Side-chain edits in a minibinder against a HicB-like antitoxin

The target was a HicB-like antitoxin domain-containing protein, modelled with this sequence: MLSIYPAIFYKEDDGRYSVLFPDFDVATCGNDLNDAMNMAVECLALQLVGLKRDGDPFPVSSPVDTVDPVAYAEELGAGKPSDYFVNLISVDADEYAKLHFNKSVRKNLTIPVWLNEKALAQGINFSQVLQEALLERLGG

The starting design was a helical minibinder of 71 residues: SRRIRAIRRFKKVLSGVNSPQYRAIRQILQELLDRQEAAGGNDDAALEDAIRRLSEVGGPLMVAGIRRALQ

The site combined target helices and strands. The binder's first helix lay against target Cys43, Leu46 and Gln47 and the stretch from Val26 to Thr28. Its fourth helix met target strand residues Tyr10, Glu12 and Ser18 and reached the helix bearing Glu75 and Leu76. All structures and binding effects described here were computed, and experiments would be needed to confirm them.

Each mutant was made from and compared with the reference, the best design up to that point, beginning with the starting design.

The first mutant, L61P with R68K, ranked about the same as the reference. Binder Pro61 still touched target Tyr10 but lacked leucine's backbone hydrogen bond to Glu12, and binder Lys68 stayed against target Leu76 without arginine's salt bridges to Asp25 and Glu75. New contacts from binder Ala64 to target Leu76 and Ala78 may have compensated.

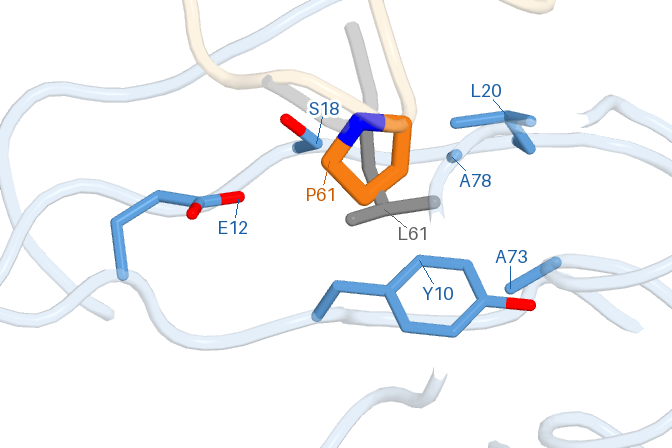
L61P beside target Tyr10, Glu12 and Ser18, with the old side chain gray, the new one orange and target residues blue. The close-ups each come from a single predicted structure, whose polar contacts are dashed; only those that persist from model to model count as bonds in the text.

L14V with V57A ranked worse. Binder Leu14 had rested on target Thr28, and the backbone of binder Val57 had hydrogen-bonded to target Arg16. The mutant could not be placed reliably on the target. Smaller side chains may have loosened the packing, but neither edit could be blamed individually.

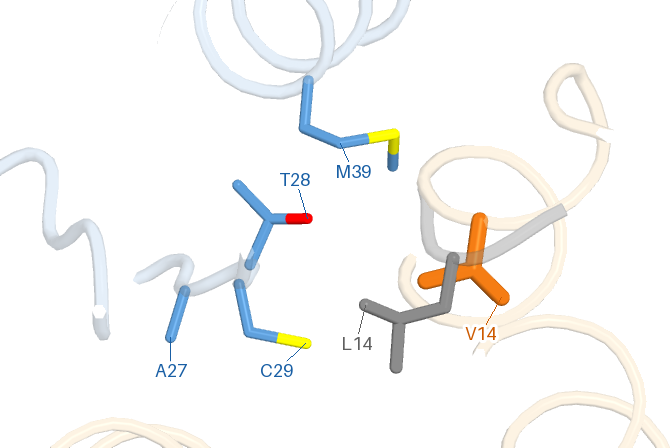
L14V near target Ala27, Thr28 and Met39.

R9K left the ranking essentially unchanged. Binder Arg9 had lain against target Gln47, which lysine only grazed, and the salt bridge from binder Arg68 to target Glu75 also disappeared. Neither contact seemed to contribute much.

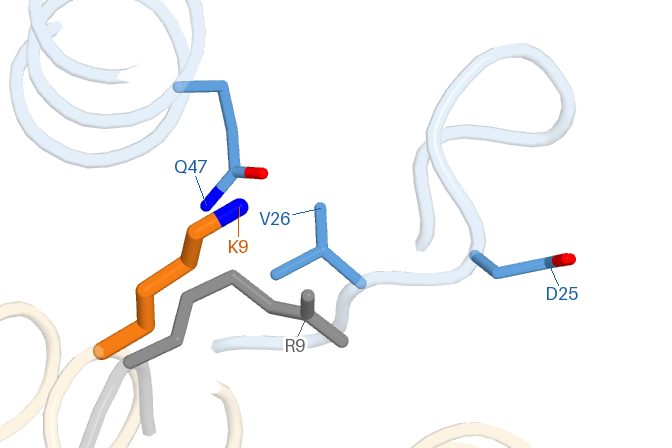
R9K with target Asp25, Val26 and Gln47.

With G58E, the design ranked worse. Binder Gly58 had sat in the loop before the fourth helix, just brushing target Arg16, and the mutant gave no dependable arrangement to inspect. Glycine allows backbone angles that other residues adopt poorly, so glutamate may have strained this turn.

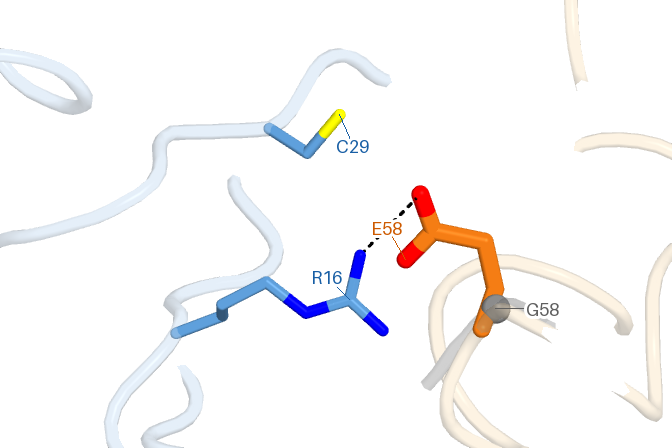
G58E beside target Arg16 and Cys29.

G40D ranked level with the reference. Neither glycine nor aspartate made lasting contact with the target from this binder loop, which probably explained why the added charge mattered little.

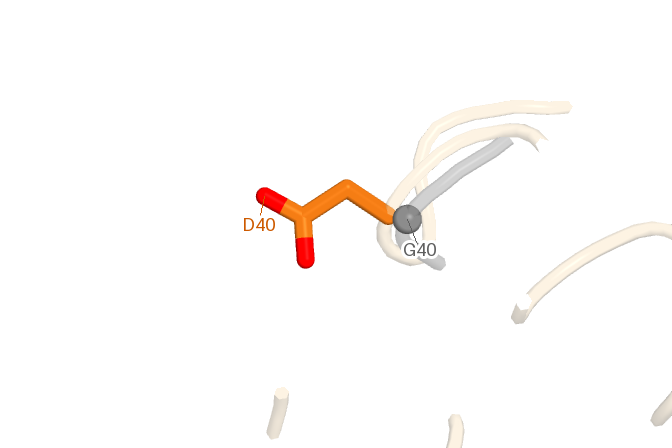
G40D, with no target residue near enough to be drawn.

A64K also made no appreciable difference. Binder Ala64, in the fourth helix, had scarcely reached target Leu76 and Ala78, whereas lysine lay along both and Gly77. Extra contact alone was not enough to improve predicted binding.

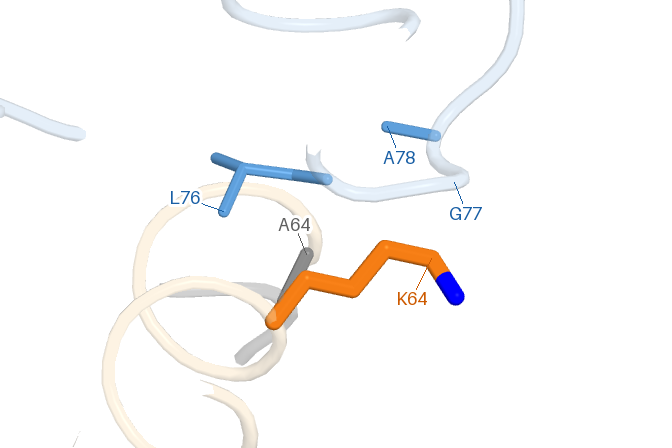
A64K next to target Leu76, Gly77 and Ala78.

The mutant combining L61A and A64R ranked far worse. Binder Leu61 had nestled among target Tyr10, Ala73 and Ala78, with binder Ala64 at the edge of that patch, and the mutant's position on the target was uncertain. Since lysine had been tolerated at position 64, lost bulk at 61 was a plausible cause, although arginine or the combination could have been responsible.

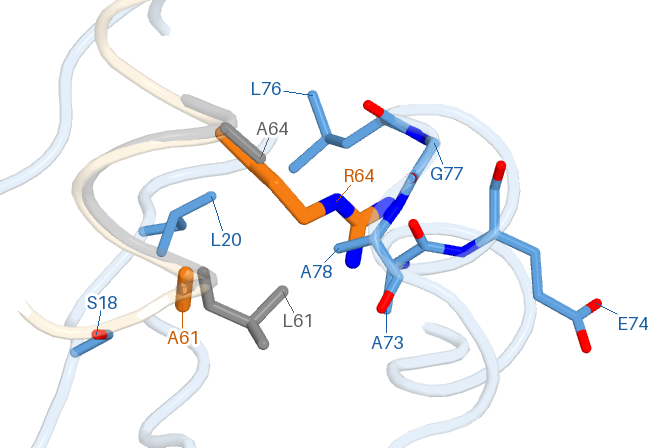
L61A and A64R laid onto the reference pose, near target Leu20, Ala73, Leu76 and Ala78.

L14P with P60I ranked far worse as well. Binder Leu14 had touched target Thr28 and binder Pro60 target Glu12, but no trustworthy complex emerged for the mutant. Proline often suits the start of a helix and disrupts later turns, so adding it late in the first helix or removing it from the start of the fourth could have done harm.

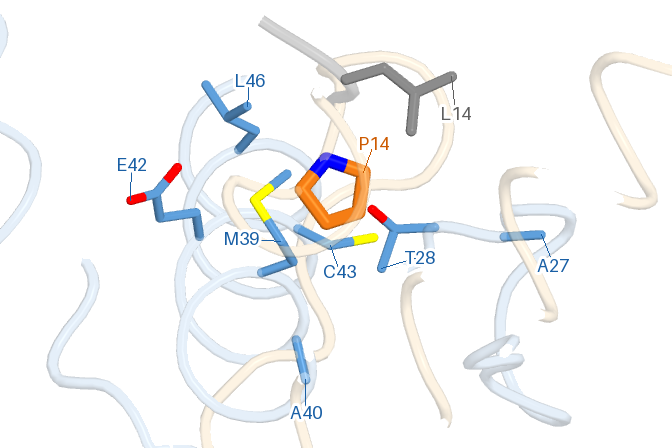
L14P laid onto the reference pose, near target Thr28, Met39 and Cys43.

R68A ranked about the same. Alanine gave up the salt bridges from binder Arg68 to target Asp25 and Glu75 and hardly reached Leu76. Surface salt bridges often add little because water competes for the charges, which may have applied here.

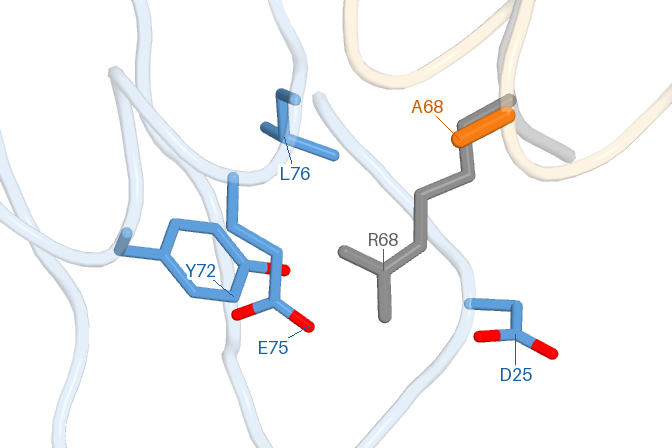
R68A with target Asp25, Glu75 and Leu76.

K12I ranked neither better nor worse. In the binder's first helix, isoleucine kept lysine's contact with target Leu46 and removed a positive charge near target Arg53. Binder Arg9 now approached that same arginine, so one repulsion may have replaced another.

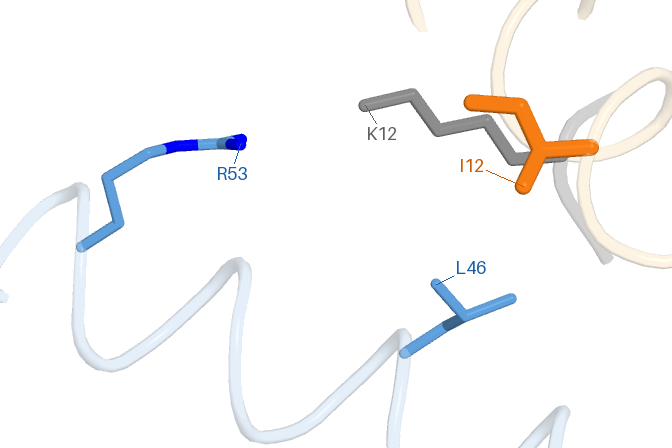
K12I beside target Leu46 and Arg53.

K12F ranked better and became the reference. Phenylalanine likewise touched target Leu46 and removed the charge near Arg53, but the binder also shifted. Its Phe10 reached target Asp25, its Val13 met target Gln47, and its Tyr22 hydrogen-bonded to target Thr28, while its Arg68 lost the bridge to target Asp25. Given the isoleucine result, the gain probably came from the larger aromatic side chain and the altered fit more than from charge removal.

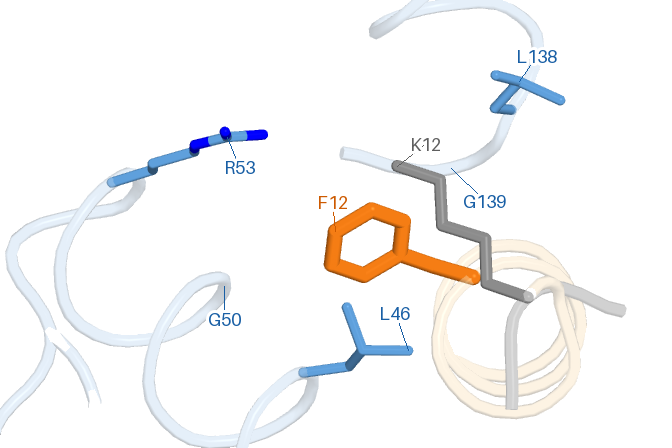
K12F among target Leu46, Gly50, Arg53 and Leu138.

G59P ranked far better and was carried forward with K12F. Binder Gly59 had only skimmed target Glu12, Arg16 and Ser18. Proline pressed against target Glu12, Arg16 and Cys29, and binder Gln21 gained a hydrogen bond to target Arg16. The ring likely filled space against the strands while stiffening the loop in a shape that suited them.

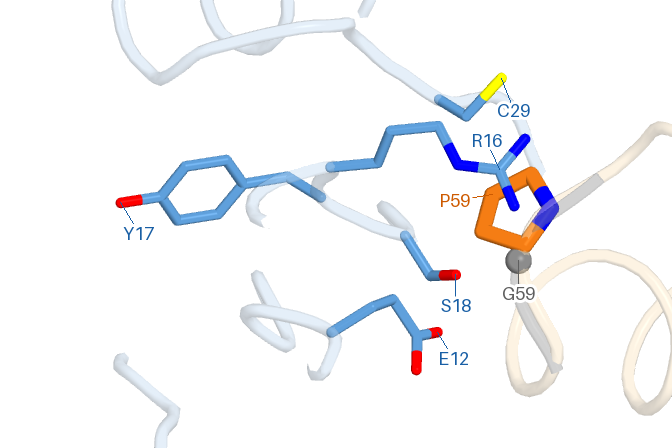
G59P near target Glu12, Arg16, Ser18 and Cys29.

Together, F10I and K11F ranked far worse. Binder Phe10 had covered target Asp25, Val26 and Ala27, whereas isoleucine made only glancing contact with the last two. Binder Phe11 reached target Leu138, where lysine had held no steady contact. Despite some other gains, binder Val13 lost target Val26 and Gln47, and binder Leu14 lost target Thr28. The first helix appeared less well seated, through either edit or both.

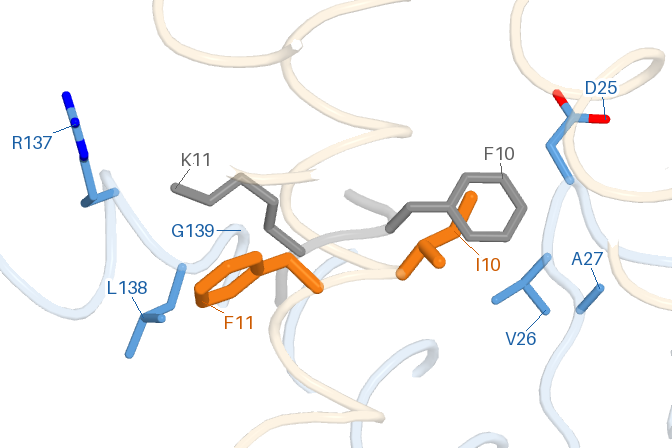
F10I and K11F with target Asp25, Val26, Ala27 and Leu138.

F10M with Y22F ranked better, and both edits entered the reference. Of the former ring's contacts, binder Met10 kept target Val26. In the second helix, binder Phe22 stayed on target Cys29 but lost tyrosine's contact with Met39 and its hydrogen bonds to Thr28 and the Cys29 backbone. Meanwhile, binder Arg9 gained hydrogen bonds to target Gln47 and the Gly50 backbone. The local losses did not explain the improvement; a better fit around binder Arg9 might have, but neither edit was tested alone.

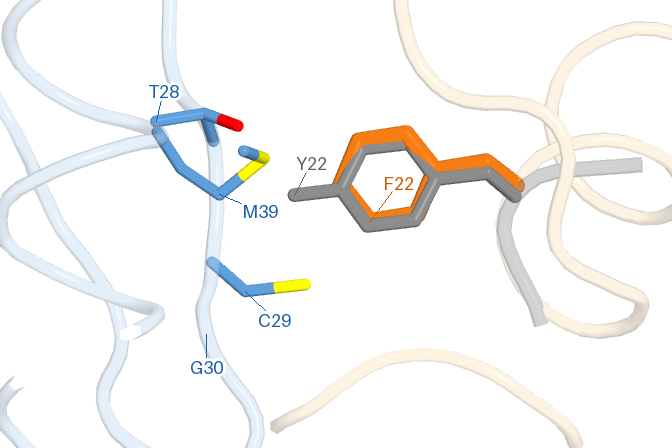
Y22F beside target Thr28, Cys29 and Met39.

R68Y ranked on a par with this reference. Binder Tyr68 replaced the salt bridge to target Glu75 with a hydrogen bond and remained against Leu76. A backbone hydrogen bond between binder Phe12 and target Leu138 was lost without evident cost. As with lysine and alanine, position 68 appeared permissive.

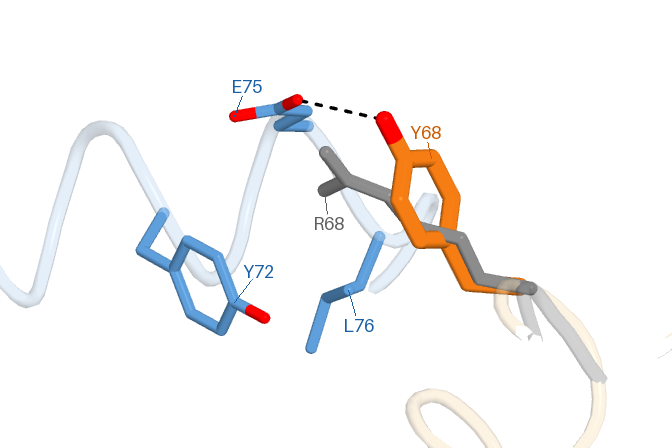
R68Y near target Tyr72, Glu75 and Leu76.

After R8Y and L61V, the ranking hardly moved. Binder Arg8 had touched target Gly139, while tyrosine only brushed Arg137 and Leu138. Binder Val61 kept target Tyr10, Ala78 and the backbone hydrogen bond to Glu12, exchanging Ala73 for Ser18 and Leu20. Binder Arg9 lost its new hydrogen bonds, suggesting that they were dispensable or that the new packing offset them.

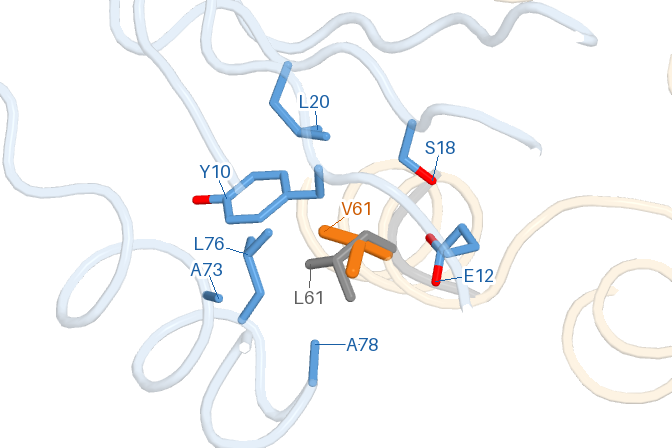
L61V among target Tyr10, Ser18, Leu20 and Ala78.

Q21L ranked about the same. Leucine could not make the hydrogen bond from binder Gln21 to target Arg16 and scarcely met the target, while binder Leu61 gained contact with target Leu20. That hydrogen bond was therefore unlikely to have been the main benefit of G59P.

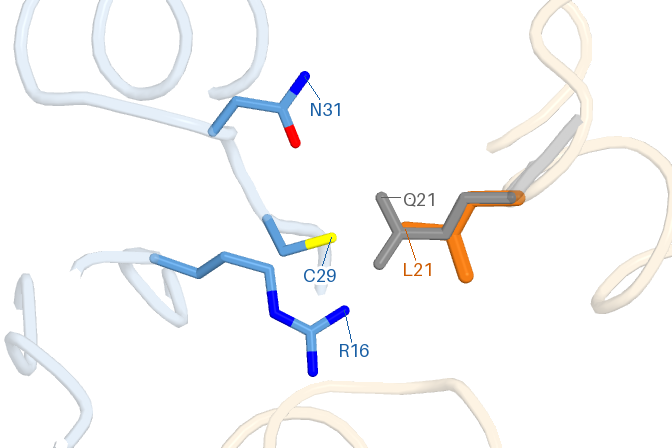
Q21L with target Arg16, Cys29 and Asn31.

L61H, too, ranked level with the reference. Binder His61 retained target Tyr10, Ala78 and the backbone hydrogen bond to Glu12, lost Ala73, and added a further hydrogen bond to Glu12. A polar ring could apparently fill this space about as well as leucine.

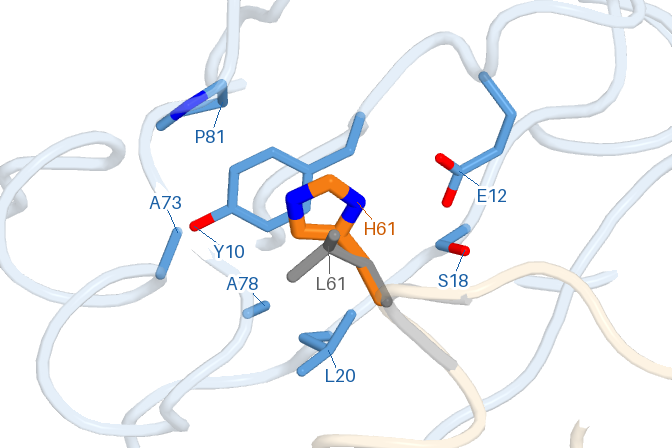
L61H beside target Tyr10, Glu12 and Ala78.

The best design overall carried F10M, K12F, Y22F and G59P, and ranked far better than the start, with a confidently predicted interface. Its sequence was: SRRIRAIRRMKFVLSGVNSPQFRAIRQILQELLDRQEAAGGNDDAALEDAIRRLSEVGPPLMVAGIRRALQ

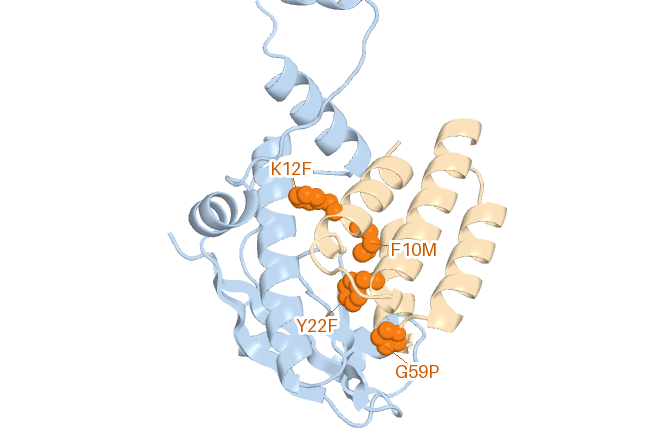
The whole final complex, with the target pale blue, the binder pale orange and the side chains that differ from the start as orange spheres.

For this target, the predictions most clearly favored proline at binder position 59, against target Glu12, Arg16 and Cys29, and an aromatic ring at binder position 12, which finally lay against target Leu46, Val49, Gly50 and the end of the chain. They also favored methionine at 10 together with phenylalanine at 22, facing target Val26 and Cys29. Binder Val13, Leu14 and Met62 supplied further nonpolar packing, though none was edited alone. Binder position 61 seemed to need enough bulk to reach target Tyr10, which leucine, valine, proline and histidine all provided.

The predictions disfavored glutamate in place of binder Gly58, and the pairs L14V with V57A, L14P with P60I, L61A with A64R, and F10I with K11F. They were largely indifferent to the edits tried at binder positions 9, 21, 40 and 68. Overall, they favored a well-seated first helix and a closely fitting loop over any particular salt bridge or side-chain hydrogen bond.